# Binding the exposed strand of a GspB C-terminal domain

A bare strand edge poses a double problem: its backbone needs hydrogen-bond partners, while the greasy side chains around it need cover from water. The target here, a type II secretion system protein GspB C-terminal domain-containing protein from Burkholderiales genera incertae sedis, presents such an edge to a 91-residue minibinder.

Target sequence: MDPAPAPTPSSKVPTLAELPDDVRRSLPSLSVSGAMYSDSPANRMLLINNRVFHEGDQPVAGLVLEEIRLKSAVFRYRGTRYAVSY

Starting binder: NEEMKKEVRKQYKSLSEEDKEKYKGFMIMLLIMIDFIDEGKDVKGIMIDPNGEPIEKPLSPEGLIEVVKRVMPPTEATEKLIKALEKAVPQ

Folding the sequences together gives this model.
């Protein structure tokens, strides 16, 4: 463990539960029913509300699917980034 | 294999309207997984059943058969789907 590194900006995206209550209440409701992960970005996808989406897509207006990870996905809504685990 | 995907679509159409809504996402994921298996892509899939539980099985015909057996009701339609998937099992 190295306690002396230069400060790095947090690269952690807050989970849905870590968001302030007023922010979390403003988020669109999503149901993730499946995920496919690959080292190749073209093969990554999420099944959201019975529809298939890739990184960069907007499953609902104003909500961007920014990143698909192995067991989570990162979304952006009105400048707020958050992660949904599955 | 287009024959497997045709069978998946066929069995989905044979479901009741209630079951179509319940299994729509599952069937879409099956079609996608079949394509990835046929193309030999190195991908990892997670399916989430209607109860919210993640299902992590190998992306292979054998893995898909196990998922279908666990998720779908034991009907003639499910049995036909399983038989079509069994034809894709290598060896």
């Amino acid at each position: 463990m190295d306690p002396a590194p230069a400060p790095t900006p947090s690269s952690k995206v807050p989970t849905l539960a870590e968001l302030p209550d007023d922010v979390r209440r403003s988020l669109p409701s999503l149901s993730v029913s499946g995920a496919m992960y690959s080292d190749s970005p073209a093969n990554r996808m999420l099944l959201i509300n019975n529809r298939v989406f890739h990184e960069g897509d907007q499953p609902v207006a104003g909500l961007v699917l920014e990143e698909i990870r192995l067991k989570s996905a990162v979304f952006r809504y009105r400048g707020t980034r958050y992660a949904v685990s599955y | 294999n287009e024959e497997m995907k045709k069978e998946v679509r066929k069995q989905y159409k044979s479901l009741s309207e209630e079951d179509k809504e319940k299994y729509k996402g599952f069937m879409i994921m099956l079609l996608i997984m079949i394509d990835f298996i046929d193309e030999g892509k190195d991908v990892k899939g997670i399916m989430i059943d209607p109860n919210g539980e993640p299902i992590e099985k190998p992306l292979s015909p054998e893995g898909l058969i196990e998922v279908v057996k666990r998720v779908m009701p034991p009907t003639e339609a499910t049995e036909k789907l399983i038989k079509a998937l069994e034809k894709a099992v290598p060896q």

Every structure and binding outcome below is a computed prediction, with nothing measured in the lab.

At the start, binder residues 44, 46 and 48, in its first strand, form backbone hydrogen bonds with the target's Tyr37, Ala35 and Ser33. The binder's second helix covers target Met36, Met45 and Leu47. Each variant is made from, and compared with, the working design, the best so far.

## The paired strand and the helix beside it

Q: What does I46L do in the middle of the binder's first strand?

A: Predicted affinity is about the same, so Ile46 stays. Isoleucine hydrogen-bonds to the backbone of target Ala35 and rests against Tyr86, whereas leucine only grazes Ala35. The contacts do not explain why this costs so little.

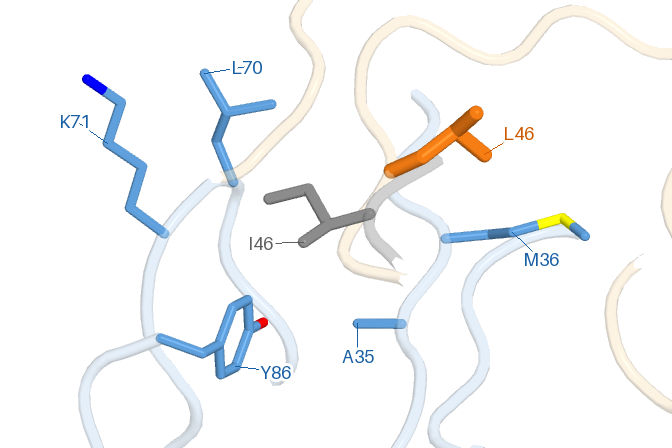
I46L near target Ala35, Leu70 and Tyr86, with the old side chain gray, the new one orange and target residues blue. Throughout, dashed lines are the polar contacts of just the one model drawn; the discussion ignores those that don't recur across predictions.

Q: How does K24V/G45V, in the second helix and first strand, fare?

A: The modelled interface improves, and this becomes the working design. Binder Val24 largely gives up lysine's contact with target Asn50, while Val45 presses on target Met36, which glycine hardly reached. Binder Ile32 also gains Met36, and Ile48 gains target Tyr86. Valine suits strands and adds nonpolar surface, a plausible benefit, though neither edit is tested alone.

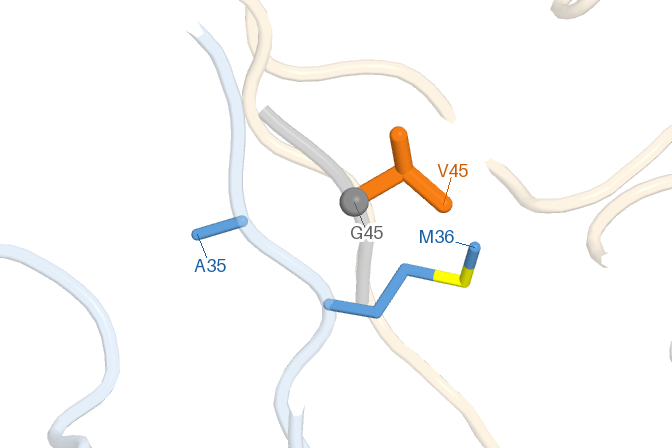
G45V beside target Ala35 and Met36.

Q: What follows from M29V/F36L, both in the second helix?

A: Predicted affinity falls, and the pair is dropped. Binder Met29 spans target Met36, Met45 and Leu47, but valine reaches only Leu47. Binder Phe36 covers target Met36, Asn43 and Met45, while leucine just brushes the first two. The hydrogen bond from binder Lys41 to Asn43 also goes. Smaller side chains probably leave this patch underfilled.

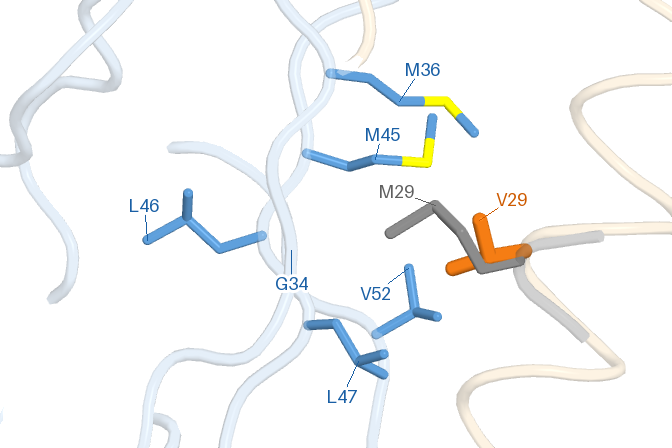
M29V with target Met36, Met45 and Leu47.

Q: And M33V/I46E, which alters both helix and strand?

A: This variant is inferior by the score and is set aside. Binder Val33 nearly loses methionine's hold on target Met36. Glu46 keeps the backbone bond and the contact with target Tyr86, and trades Leu70 for a salt bridge to Lys71. The helix also loses backbone bonds to target Asn50. The new charge pair apparently cannot offset the losses.

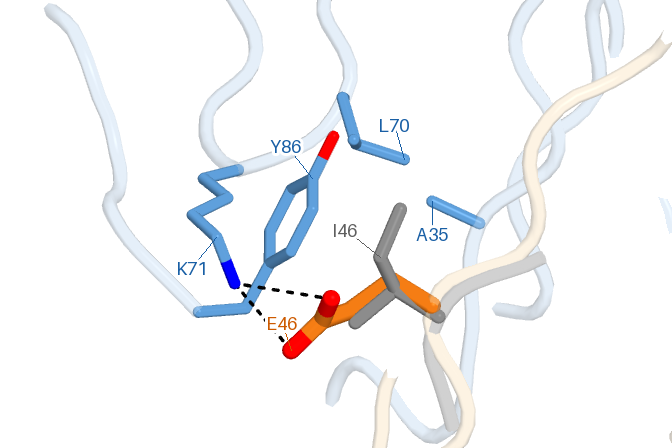
I46E among target Ala35, Leu70, Lys71 and Tyr86.

## The loop and the strand it leads into

Q: What happens with V43A, in the loop before the first strand?

A: The edit is predicted to be harmless, but brings no gain and is not kept. Alanine touches target Met36 as valine does, although binder Met29, Ile32 and Val45 lose that residue. Valine's extra methyl groups seem to contribute little.

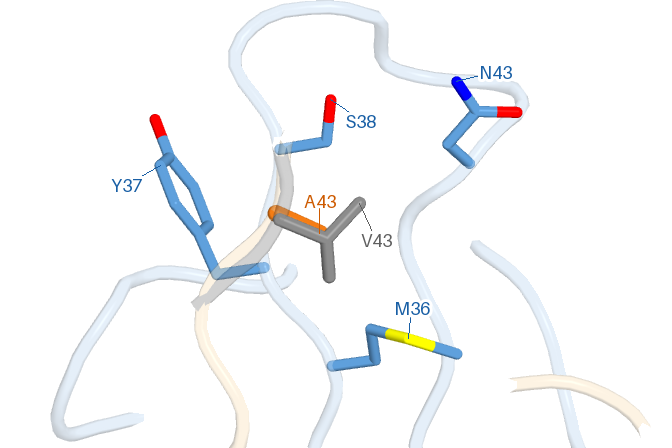
V43A near target Met36, Tyr37, Ser38 and Asn43.

Q: How does K44I, at the start of that strand, compare?

A: Predicted affinity rises, and Ile44 joins the working design. Both side chains lie against target Leu70, the backbone bond to Tyr37 persists, and binder Ile46 now packs against target Ala35. Isoleucine, branched at its beta carbon, may steady the strand while giving Leu70 an uncharged neighbour.

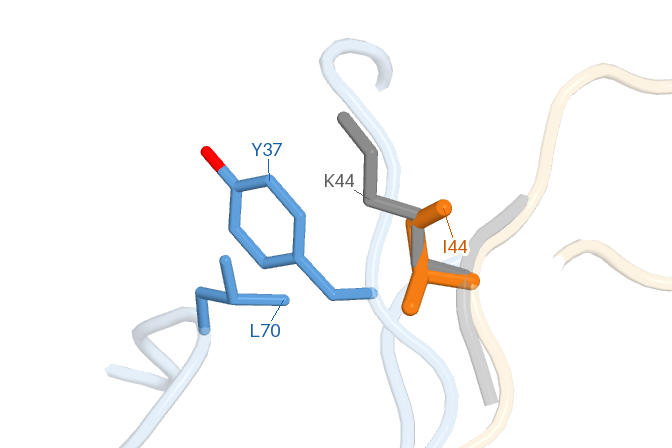
K44I beside target Tyr37 and Leu70.

Q: What comes of M47F/L81F, in the first strand and fourth helix?

A: The pair is superior by the score and is carried forward. Binder Phe47 sits on target Gly34, as methionine does, and position 81 makes no lasting target contact with either residue. A flat ring may fit well over glycine, or the binder's own packing may benefit; the contacts cannot decide.

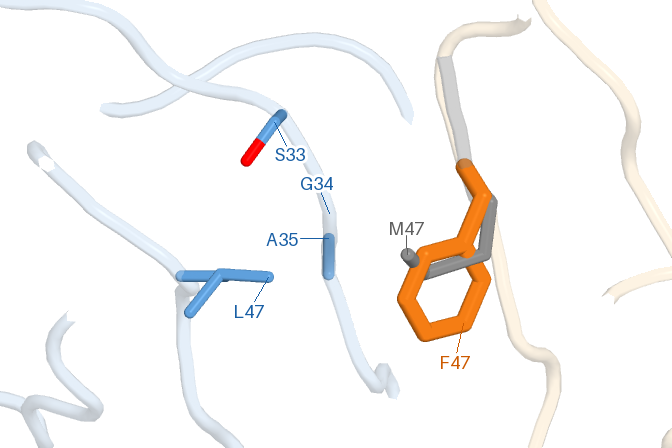
M47F with target Ser33, Gly34, Ala35 and Leu47.

Q: What does I46L do on this updated background?

A: Predicted affinity is essentially unchanged, and isoleucine remains. Leucine keeps the backbone bond to target Ala35 and the contact with Tyr86, but lets go of Leu70, while binder Ile48 loses Tyr86. The position appears to tolerate either isomer.

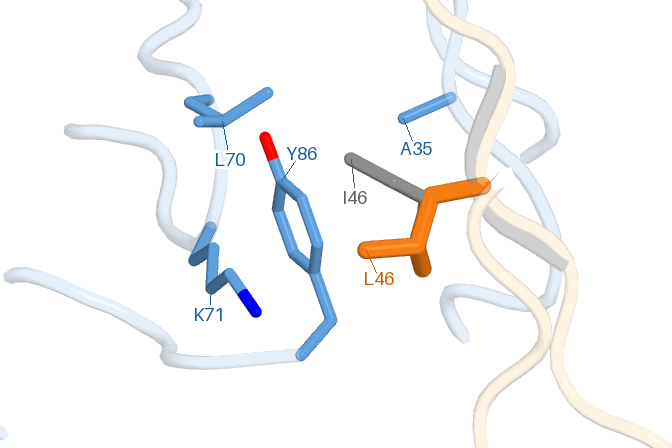
I46L among target Ala35, Leu70, Lys71 and Tyr86.

Q: What about V43M/G63K, in the loop and third helix?

A: The modelled interface deteriorates sharply, and the variant is discarded. Binder Met43 retains valine's contact with target Met36, and position 63 has no stable target contact before or after. Yet binder Gly25 loses its backbone bond to target Asn50, and Lys41 parts from target Asn43. A lysine in place of glycine could disturb the binder's fold, but this pair cannot assign blame.

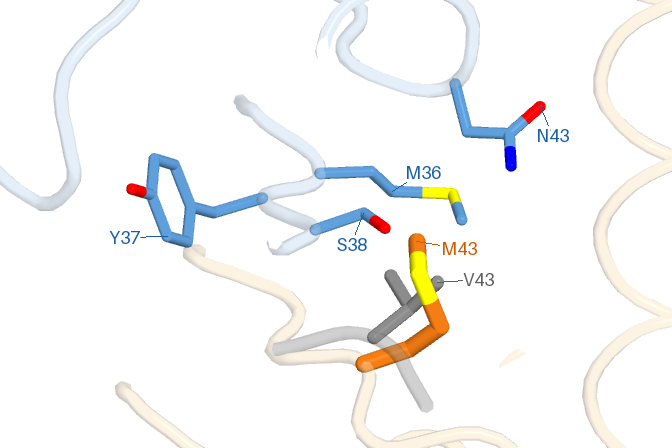
V43M near target Met36, Tyr37, Ser38 and Asn43.

Q: How does M29K/V43I, in the second helix and loop, turn out?

A: Predicted affinity is lower, so neither edit is kept. Binder Ile43 adds target Asn43 to its Met36 contact. Lys29, however, abandons target Met36 and Met45, touching Ser33 and Leu47 instead, and binder Ile32 loses both methionines too. A charge is probably ill suited to this greasy patch.

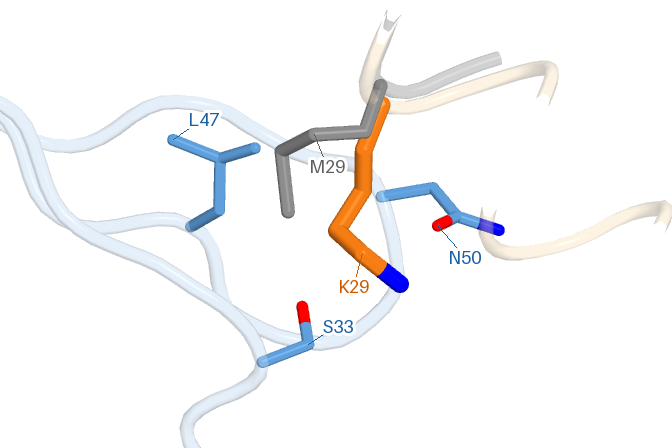
M29K with target Ser33, Leu47 and Asn50, the old binder laid onto the new pose.

## The strand's ends and the nearby helix

Q: What results from E7A/V43M/I48K, in the first helix, loop and first strand?

A: Predicted affinity is higher, and all three edits enter the working design. Binder Met43 now reaches target Tyr37, Ser38 and Asn43 as well as Met36. Lys48 preserves isoleucine's backbone bond to target Ser33 and its packing on Ser33 and Tyr86, presumably using its hydrocarbon stem. Position 7 has no steady target contact either way. Credit cannot be divided, but methionine's presence here points to G63K as the likelier cause of the earlier drop.

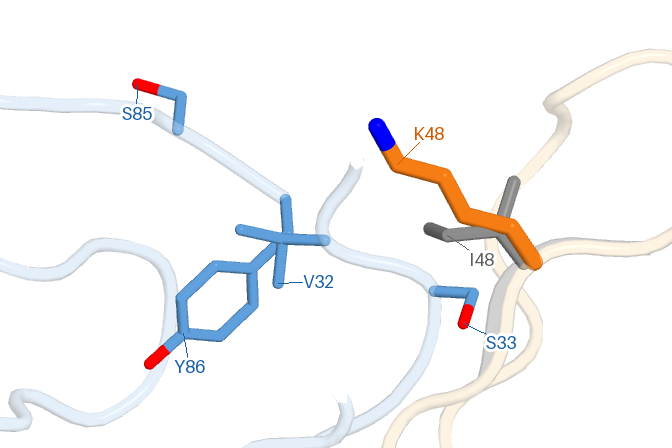
I48K beside target Val32, Ser33, Ser85 and Tyr86.

Q: Does F26V, in the second helix, make a difference?

A: It is predicted to be harmful, and Phe26 stays. Both side chains only skim target Leu47, so the contacts offer no explanation. The ring may support the binder's own structure.

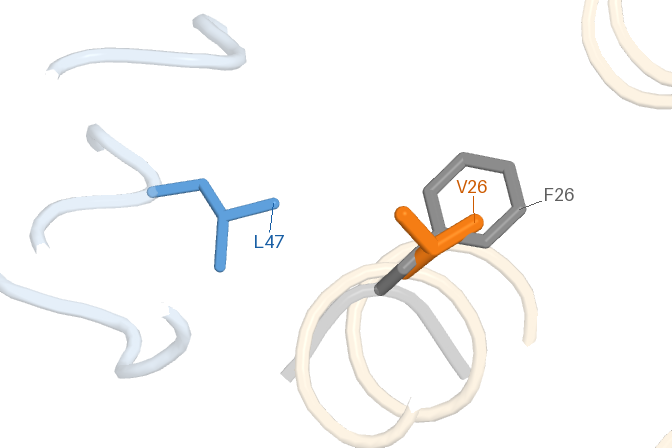
F26V near target Leu47.

Q: What is the effect of M43L/I46V/K48L, along the loop and strand?

A: The variant is inferior by the score and is not adopted. Binder Leu43 loses target Tyr37 and Asn43, Val46 loses Leu70 and Lys71, and Leu48 loses Tyr86. The strand's backbone bonds survive, which suggests that side-chain reach matters in addition to pairing.

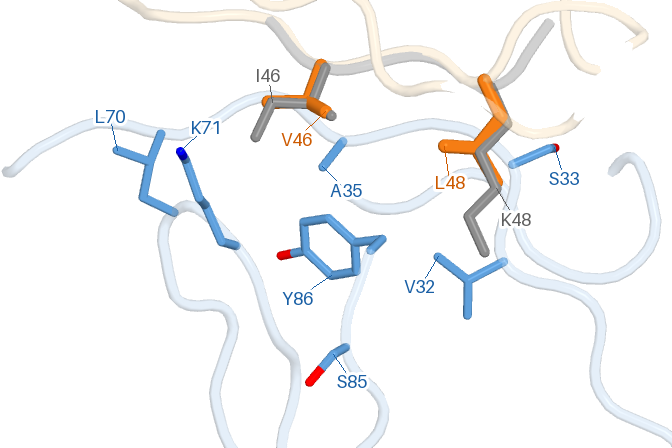
I46V and K48L with target Ser33, Ala35, Leu70, Lys71 and Tyr86.

## The strands near target Leu70 and Lys71

Q: How does I44R/F47Y, both in the first strand, fare?

A: Predicted affinity falls steeply, and both edits are rejected. Binder Arg44 keeps isoleucine's backbone bond to target Tyr37 and its contact with Leu70. Tyr47 only brushes target Ser33 and Gly34, whereas phenylalanine sits firmly on Gly34. The added hydroxyl may displace the ring, and arginine may forfeit what isoleucine gained over lysine.

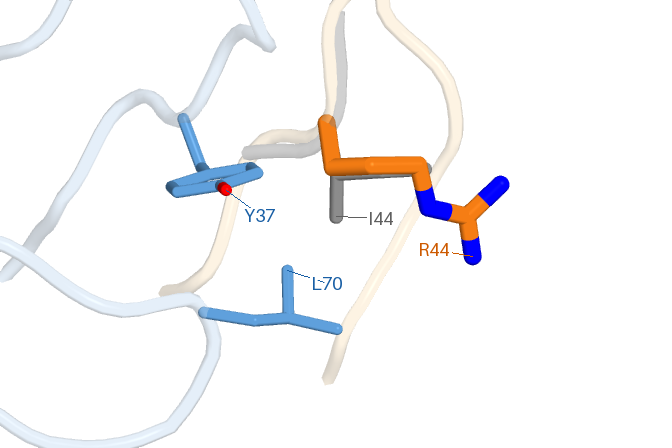
I44R beside target Tyr37 and Leu70.

Q: And I32T/I44L/F47L, across helix and strand?

A: The modelled interface deteriorates greatly, leaving the working design as it is. Binder Thr32 still meets target Met36 and Met45, and binder Leu47 still meets Gly34, but Leu44 loses target Leu70, as does Ile46. A new salt bridge from binder Glu21 to target Arg51 does not rescue the variant. Polarity at 32, lost beta branching at 44 and the missing ring at 47 could each contribute.

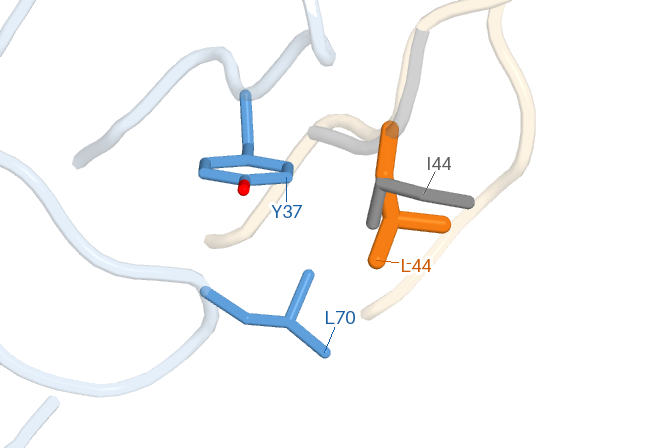
I44L beside target Tyr37 and Leu70.

Q: What does E56D do in the binder's second strand?

A: Predicted affinity is lower, so Glu56 is retained. Aspartate keeps the salt bridge to target Lys71, but binder Ile46 loses Leu70 and Lys71, and Lys48 no longer packs against target Ser33. The shorter acid may hold its partner at the expense of nearby packing.

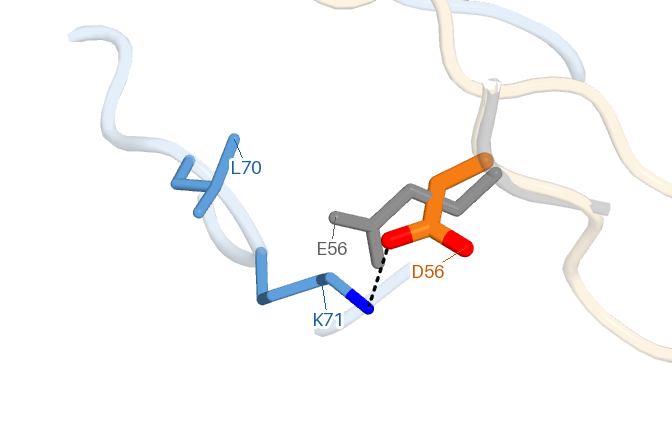
E56D with target Leu70 and Lys71.

## The whole interface

The best design carries E7A/K24V/V43M/K44I/G45V/M47F/I48K/L81F. It is far superior to the start by the score, and its interface is predicted with confidence.

Final binder: NEEMKKAVRKQYKSLSEEDKEKYVGFMIMLLIMIDFIDEGKDMIVIFKDPNGEPIEKPLSPEGLIEVVKRVMPPTEATEKFIKALEKAVPQ

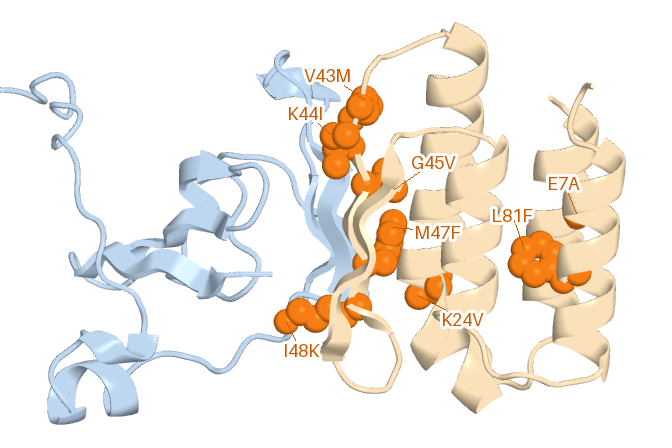
The final complex, with the target pale blue, the binder pale orange and side chains that differ from the start as orange spheres.

The predictions favor a binder strand paired through positions 44, 46 and 48 with target Tyr37, Ala35 and Ser33. It does best with isoleucine at 44 against target Leu70, and accepts isoleucine or leucine at 46 against Tyr86. Valine at 45, phenylalanine at 47 and long side chains at 43 and 48 belong to the best combination, although each arrives with other edits.

Over target Met36, Met45 and Leu47, the predictions favor a helix bearing large nonpolar residues: binder Met29, Ile32, Met33 and Phe36, with Phe26 nearby. At the rim, binder Lys41 hydrogen-bonds to target Asn43, and glutamate at 56 is preferred to aspartate opposite Lys71.

On largely combined evidence, they disfavor smaller or polar residues on that helix face, tyrosine or leucine at 47, lysine at 63, and giving up nonpolar packing for an extra salt bridge.